# Recognizing a helix and its adjoining loop on an ArsR-type protein

An aspartate near the end of a helix lay at the center of this antibody-binding site, with small hydrophobic patches on either side. The target was a bacterial HTH ArsR-type domain-containing protein, and the binder was an antibody Fv.

Target sequence: MHAFDVLGDPVRRRILELLAGGERSAGEIGAIVQDEFGISQPGVSQHLRVLRESGFATVRAAGTRRLYAVDPAPLQEVDVWLGPFRRFWTQRLDALGTEIARGRRARRTAGEAPEEAAGVPGGSPDSPSS

Starting Fv: VH: EVQLVESGGGLVQPDGSLRLSCAVSGYSFSSGKGVNWIRQTPGKGLEWVASVYSLGKTYYNPSVKGRITISRDGSKNTFYLQMNSLRAEDTAVYYCAKLFITPGGGLSEVWGQGTLVTVSS VL: DIQLTQSPSSLSASVGDRVTITCRASKSISDDGVNLLNWYQQKPGRAPKLLIYAANFDLSGVPSRFSGSGSGTDFTLTISSLQPEDFATYYCQQRYFYPRTFGQGTKVEIK

The two are predicted to dock like this:
Amino acid sequence: MHAFDVLGDPVRRRILELLAGGERSAGEIGAIVQDEFGISQPGVSQHLRVLRESGFATVRAAGTRRLYAVDPAPLQEVDVWLGPFRRFWTQRLDALGTEIARGRRARRTAGEAPEEAAGVPGGSPDSPSS
Amino acid sequence: EVQLVESGGGLVQPDGSLRLSCAVSGYSFSSGKGVNWIRQTPGKGLEWVASVYSLGKTYYNPSVKGRITISRDGSKNTFYLQMNSLRAEDTAVYYCAKLFITPGGGLSEVWGQGTLVTVSS
Amino acid sequence: DIQLTQSPSSLSASVGDRVTITCRASKSISDDGVNLLNWYQQKPGRAPKLLIYAANFDLSGVPSRFSGSGSGTDFTLTISSLQPEDFATYYCQQRYFYPRTFGQGTKVEIK
């Protein structure tokens, strides 16, 4: 199952959030998820199985308890996938700084459609408005 | 800290109606999280009545299904238990209860003080 | 519906005694190693208090003398050294099936 298919389910996202702060027993996860979503315990166990089989979570025995923890590897794949998009955050910040320093450009002028064609590497976004 | 306060109990005649409220306050993490209603009769012990969950899913004890409706006021963190066609066996102290995650990451369950419903003959 | 049968219905014990209360479910309430049986303590005039979650998960603020064990259909609450403040009624609850159900209670009296 692809990482985004796993993360597409709100219950599985919530379980991963609960595990972000540390290990939790299967019983603790069950309590929280049942109380938040109203699904059955077999439903919780199915989500935990998907998380184990997809590599998002690991489980270890600690006495009579089963402790779940997040495995970051599939989340790192999502992070890699996000890489090309991070420039929209950085570029937006850079563009704001550039617009403050430089002011307007003729970027909307038609003949300079070259400025649109200059799909400009990095620096001339529109000024934001509400 | 998180507190739950039930209200709306009282004396009602058979086949009457009553609306109970559960107000959630403190540590406010969610309009959208659910609540559980539990009742206790003298000498009979504890009985789960109904639950509502954050996605709006509801469950009812078969003993009260069709007569009791659970609902929520999302703007005020208040939950309601509408009770219709009341019977003598509905006489009980009614509690609301909520499981939550403490700031330290642990589990806690908070109950209200209870509100008494008496269905007199 | 899942019946939970507690034993005994009542008991008297002295301070310092080891007390054991059992809860038997009419059907297994275990899933993937999770045993969805809770224990509650209730003192007169007060709301119930959750002591043990999921058979053996201890909660913050609960004295260490309280412990839970068991799996499947058979569960036990143990008070290792009974204290005067432990006078109460104890209930088990299952959360595996709807309707959620409670045991009939065990009243603990201290002599």
């Amino acid at each position: 199952m692809h990482a985004f298919d796993v993360l597409g389910d709100p219950v599985r996202r919530r379980i991963l959030e609960l595990l972000a702060g540390g290990e939790r027993s299967a019983g603790e996860i069950g309590a929280i998820v049942q109380d938040e979503f109203g699904i059955s315990q077999p439903g919780v166990s199915q989500h935990l199985r998907v998380l184990r089989e997809s590599g998002f979570a690991t489980v270890r025995a600690a006495g009579t308890r089963r402790l779940y923890a997040v495995d970051p590897a599939p989340l790192q794949e999502v992070d890699v996938w996000l890489g090309p998009f991070r420039r929209f955050w950085t570029q937006r910040l850079d563009a704001l700084g550039t617009e403050i320093a430089r002011g307007r450009r003729a970027r909307r002028t038609a003949g300079e459609a070259p400025e649109e064609a200059a799909g400009v590497p990095g620096g001339s976004p529109d000024s934001p408005s509400s | 800290e998180v507190q739950l306060v039930e209200s709306g109990g009282g004396l009602v005649q058979p086949d009457g109606s009553l609306r109970l409220s559960c107000a959630v306050s403190g540590y406010s993490f969610s309009s959208g999280k659910g609540v559980n209603w539990i009742r206790q009769t003298p000498g009979k012990g504890l009985e789960w009545v109904a639950s509502v969950y954050s996605l709006g899913k509801t469950y009812y004890n078969p003993s009260v299904k069709g007569r009791i409706t659970i609902s929520r006021d999302g703007s005020k963190n208040t939950f309601y238990l509408q009770m219709n066609s009341l019977r003598a066996e509905d006489t009980a102290v009614y509690y609301c209860a909520k499981l939550f995650i403490t700031p330290g990451g642990g589990l806690s369950e908070v109950w209200g003080q209870g509100t008494l419903v008496t269905v007199s003959s | 519906d899942i019946q939970l049968t507690q034993s005994p219905s009542s008991l008297s014990a002295s301070v310092g005694d080891r007390v054991t209360i059992t809860c038997r479910a009419s059907k297994s309430i275990s899933d993937d190693g999770v045993n969805l049986l809770n224990w509650y303590q209730q003192k007169p005039g007060r709301a119930p208090k959750l002591l043990i979650y999921a058979a053996n998960f201890d909660l913050s603020g609960v004295p260490s003398r309280f412990s839970g064990s068991g799996s499947g259909t058979d569960f036990t609450l143990t008070i290792s050294s009974l204290q005067p403040e432990d006078f109460a009624t104890y209930y088990c609850q299952q959360r595996y099936f709807y309707p959620r159900t409670f045991g009939q209670g065990t009243k603990v009296e201290i002599k």

Every structure and every effect on binding described here came from computation, not from experiment. Antibody residues carry the prefix VH or VL and are numbered sequentially along each chain; unprefixed residues belong to the target.

In the starting model, VH surrounded the aspartate, Asp35, and covered its helix from Glu28 to Phe37. VL reached Gln41, Pro42 and the strand bearing Arg65. Each trial was compared with the reference, the best design up to that point.

## The helix from Glu28 to Phe37

Trial 1 paired VH Leu107Tyr with VL Asn56Gln and was computed to be unfavorable. The leucine had rested against Glu28 and Ile32, while the asparagine had hydrogen-bonded to Thr64 and, through its backbone, to Arg65. The larger side chains may have fitted poorly, but the variant could not be placed reliably.

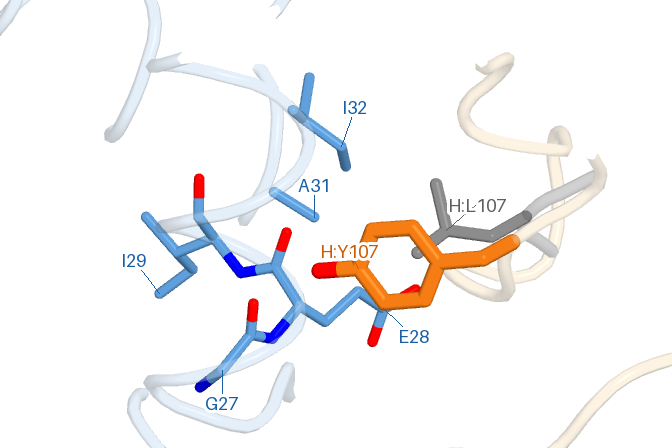
VH Leu107Tyr overlaid on the reference pose, with the old side chain gray, the new one orange, and target residues including Glu28 and Ile32 blue. These views use one predicted model apiece and draw its polar contacts as dashes; the description keeps to bonds found in a majority of the models.

In trial 2, VH Gly34Leu was also computed to be unfavorable. This CDR-H1 glycine had made no steady target contact, and the leucine variant gave no dependable binding geometry. A branched hydrocarbon may have been ill suited to the space beside acidic Asp35 and Glu36.

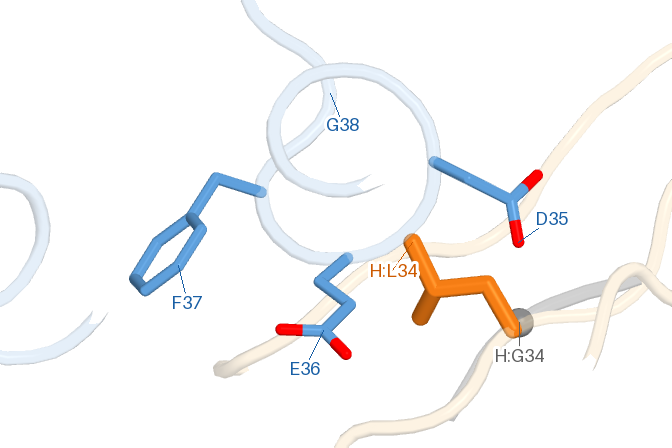
VH Gly34Leu near target Asp35 and Glu36.

VH Tyr53Gly, in trial 3, left predicted binding about the same and was not kept. The CDR-H2 ring had covered Asp35 through Gly38, whereas glycine only grazed Asp35 and Glu36, and VH Asn36 lost its hydrogen bond to Asp35. New packing, by VH Ser54 on Glu36 and VL Tyr98 on Gly38 and Ile39, may have compensated.

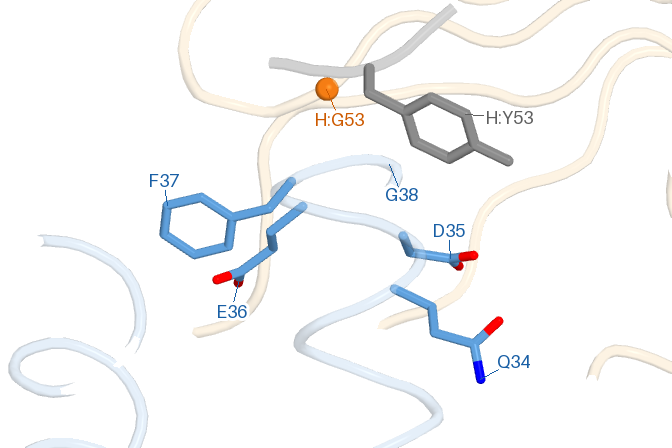
VH Tyr53Gly beside target Gln34 through Gly38.

Trial 4 combined VH Ser54Tyr, VH Gly105Ile, VH Leu107Asp and VL Phe57Leu, with a strongly unfavorable computed result. The original residues had contacted Glu36, Arg24, the Glu28–Ile32 patch and Arg65, respectively. No reliable complex emerged. Repulsion between the new aspartate and Glu28 was plausible, but no single replacement could be blamed.

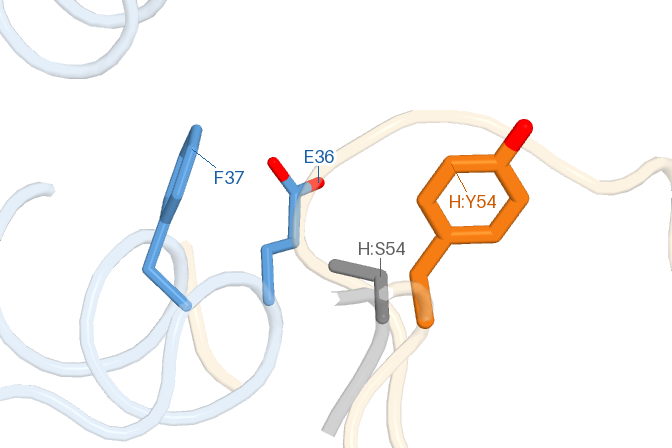
VH Ser54Tyr overlaid on the reference pose near target Glu36 and Phe37.

Together, VH Tyr53Glu, VH Leu55Ile, VH Ile101Thr and VL Tyr96Leu were computed to be strongly unfavorable in trial 5. These positions had supplied packing against Ile32, Asp35 through Gly38, Gln41 and Pro42. The variant's placement was uncertain, though it may have suffered from losing hydrophobic surface while bringing a carboxylate toward the acidic helix end.

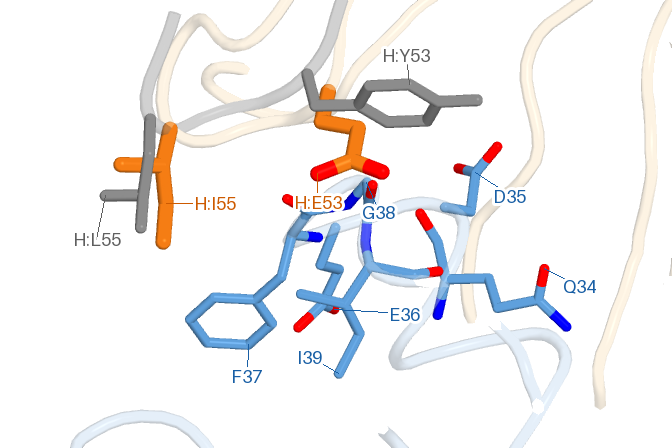
VH Tyr53Glu and VH Leu55Ile overlaid on the reference pose beside target Gln34 through Ile39.

## Around Asp35 and out to the Arg65 strand

In trial 6, VH Phe29Ile was computed to be favorable and entered the reference. Neither side chain touched the target steadily. Elsewhere, VL Tyr98 gained a hydrogen bond to the Gly38 backbone and VL Asn56 lost its bond to Thr64. The effect was presumably indirect, perhaps through the shape of CDR-H1.

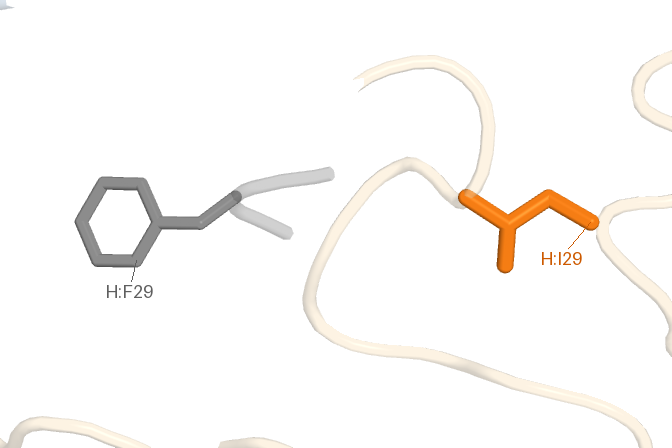
VH Phe29Ile, with the old binder overlaid on the new pose and no target residue close enough to draw.

Trial 7, VH Lys98Tyr, was strongly unfavorable by computation. In the reference, this CDR-H3 lysine formed a salt bridge with Asp35; with tyrosine, no pose could be trusted. A bulky neutral ring may have crowded the site as well as removing the charge.

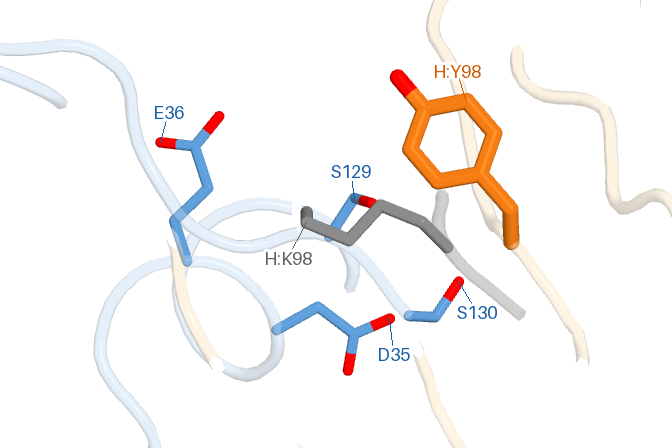
VH Lys98Tyr with target Asp35, Glu36, Ser129 and Ser130.

VL Asn56Tyr was computed to be neutral in trial 8 and was set aside. The asparagine's backbone had hydrogen-bonded to Arg65, while tyrosine held no lasting contact, suggesting that this bond contributed little.

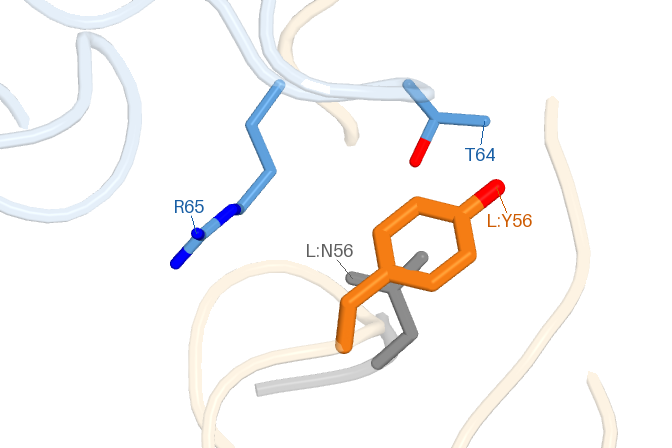
VL Asn56Tyr near target Thr64 and Arg65.

## From the helix end to Gln41 and Pro42

For VH Tyr53Leu, in trial 9, the computed effect was strongly unfavorable. Leucine still lay against Glu36, Phe37 and Gly38 but no longer against Asp35. VL Tyr98 lost its hydrogen bond to Gly38, while VL Tyr53 gained one to the Ala31 backbone. Since glycine had been tolerated, the missing ring alone could not explain the result; leucine's branched shape may have been the difficulty.

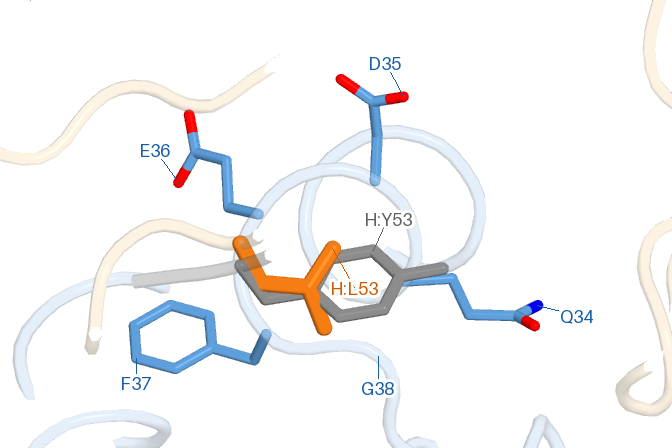
VH Tyr53Leu beside target Gln34 through Gly38.

Trial 10 joined VH Asn36His to VL Val34Asn and was computed to be unfavorable. Histidine kept a hydrogen bond to Asp35. The new asparagine stayed against Ala26 but traded valine's packing on Gly27 and Gln41 for a bond to the Gly27 backbone. Hydrogen bonds from VH Leu99 to Asp35 and VL Arg100 to Gln34 disappeared, suggesting a wider disturbance.

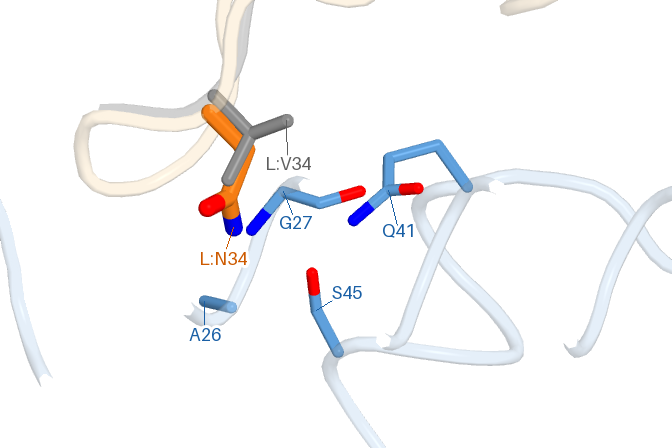
VL Val34Asn among target Ala26, Gly27, Gln41 and Ser45.

In trial 11, VH Ser54Gln, VL Asp31Asn, VL Leu36Gln and VL Phe57Ile made little computed difference, and the reference stood. The backbone pairing with Glu36 and the hydrogen bond to Ser45 survived, and VL Gln36 added bonds to Gln34 and Gln41. Possibly offsetting these, the phenylalanine's packing on Ser25 and Arg65 was lost, as was the salt bridge from VL Arg95 to Asp35.

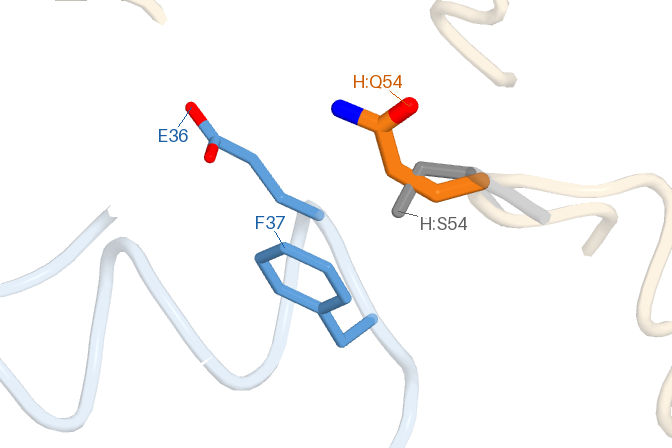
VH Ser54Gln beside target Glu36 and Phe37.

## The charged partners of Asp35

VH Lys98Asn was computed to be unfavorable in trial 12. The shorter, neutral side chain scarcely reached Asp35, and the pose shifted. VH Lys33 formed a salt bridge to the aspartate and VL Asn56 regained Thr64, but these apparently did not make up for the missing lysine and the lost bond from VL Tyr98 to Gly38.

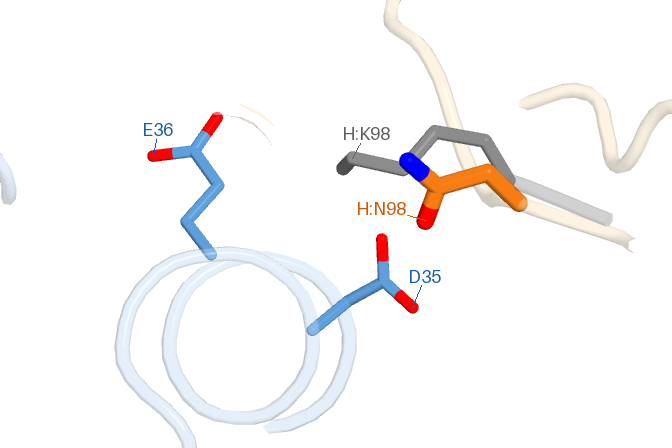
VH Lys98Asn near target Asp35 and Glu36.

Trial 13 introduced VH Leu107Ile and VL Arg95Lys, a pair computed to be favorable and carried forward. Isoleucine preserved the packing on Glu28 and Ile32, and lysine preserved the salt bridge to Asp35. VL Asn56 gained a hydrogen bond to Arg65 and VL Phe57 met Gly27, while VL Arg100 lost its bond to Gln34. Similar chemistry in different shapes seemed to fit better, though neither replacement was tested alone.

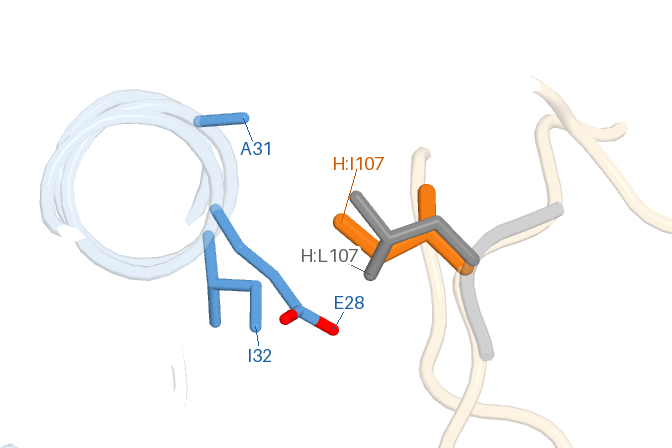
VH Leu107Ile beside target Glu28, Ala31 and Ile32.

## The acidic helix end and the VL flank

In trial 14, VH Tyr53Gly, VH Ser54Gln, VL Asp31Tyr and VL Leu36Asn were jointly computed to be neutral and were not retained. As the VH ring's contacts faded, VH Leu55 settled against Pro10 and Phe37, and VH Gln54 kept the backbone pairing with Glu36. VL Tyr31 lay against Ser45 without the former hydrogen bond, while VL Asn36 gained one to Gln34. Gains and losses appeared to balance.

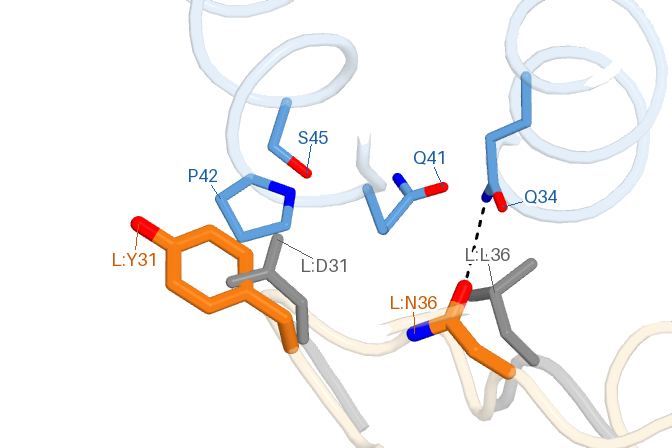
VL Asp31Tyr and VL Leu36Asn with target Gln34, Gln41, Pro42 and Ser45.

Computation found VH Gly34Asn favorable in trial 15, and it joined the reference. Where glycine had offered no steady contact, asparagine hydrogen-bonded to both the backbone and side chain of Asp35 and leaned on Glu36. VH Leu55 also reached Pro10 and Phe37, although VH Lys98 lost its salt bridge. The contrast with leucine in trial 2 suggested that this space suited a compact hydrogen-bond donor.

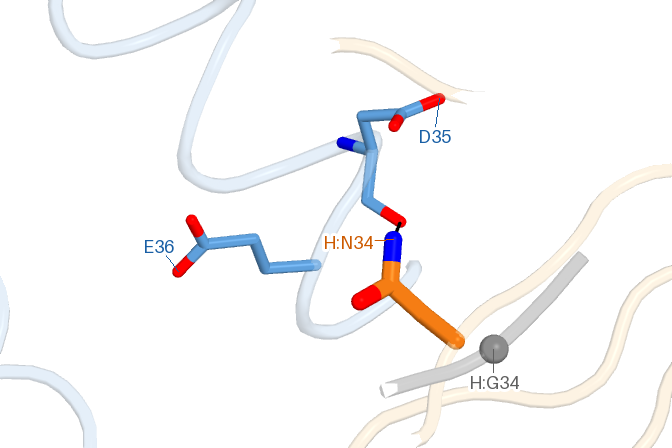
VH Gly34Asn beside target Asp35 and Glu36.

Trial 16 combined VH Tyr53Gly, VL Asp31Glu, VL Leu36Ser and VL Asn56Asp; the set was computed to be favorable and was adopted. VL Asp56 formed a salt bridge with Arg65, VL Glu31 lay against Pro42 and Ser45, and the glycine and serine only brushed the target. VH Tyr59 gained contacts with the Phe37 backbone and Gly38, and VH Leu99 with Ile32. The new charge pair was a plausible contributor, but its effect was not isolated.

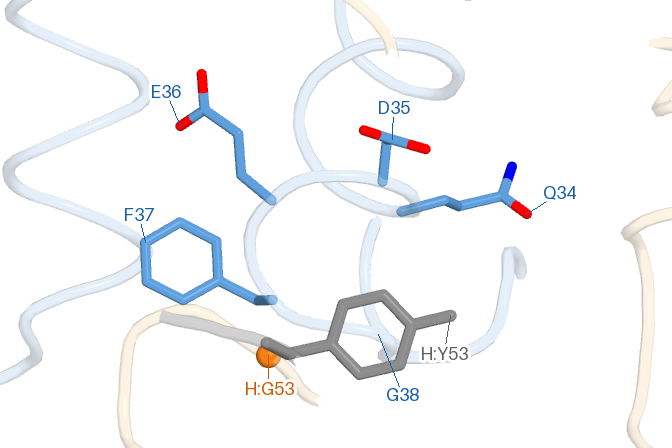
VH Tyr53Gly with target Gln34 through Gly38.

## The interface as a whole

The best design came from trial 16 and was computed to be far more favorable than the start. It carried Phe29Ile, Gly34Asn, Tyr53Gly and Leu107Ile in VH, and Asp31Glu, Leu36Ser, Asn56Asp and Arg95Lys in VL. Its interface was predicted with confidence.

Final Fv: VH: EVQLVESGGGLVQPDGSLRLSCAVSGYSISSGKNVNWIRQTPGKGLEWVASVGSLGKTYYNPSVKGRITISRDGSKNTFYLQMNSLRAEDTAVYYCAKLFITPGGGISEVWGQGTLVTVSS VL: DIQLTQSPSSLSASVGDRVTITCRASKSISEDGVNSLNWYQQKPGRAPKLLIYAADFDLSGVPSRFSGSGSGTDFTLTISSLQPEDFATYYCQQKYFYPRTFGQGTKVEIK

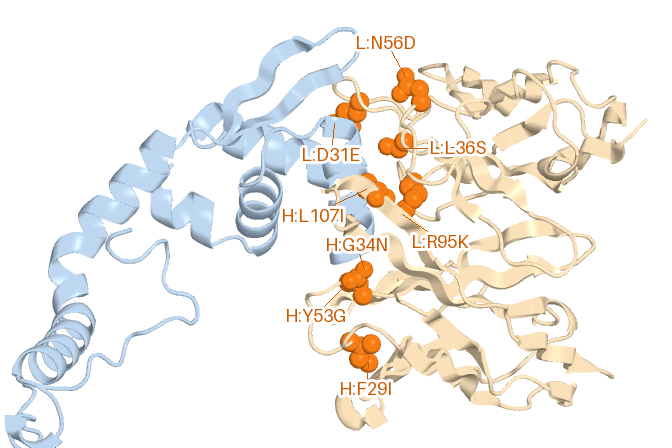
The final complex, with the target pale blue, the binder pale orange and side chains that differ from the start as orange spheres.

The predictions favored surrounding Asp35 with compact donors and positive charge: asparagines at VH 34 and 36, and lysine at VL 95. Lysine was also preferred at VH 98, even though its salt bridge did not persist. Aliphatic side chains at VH 99, 101 and 107 covered Ile32, VH Leu55 covered Phe37, and VL Val34 and VL Tyr96 met Gln41. At the basic edge, aspartates at VL 32 and 56 paired with Arg49 and Arg65.

VL 31 and 36 accepted varied side chains, and VH 53 tolerated tyrosine or glycine. The predictions disfavored leucine at VH 34 or 53, neutral replacements for VH Lys98 and, less certainly, combinations that put polar or acidic groups into the hydrophobic contacts along the helix.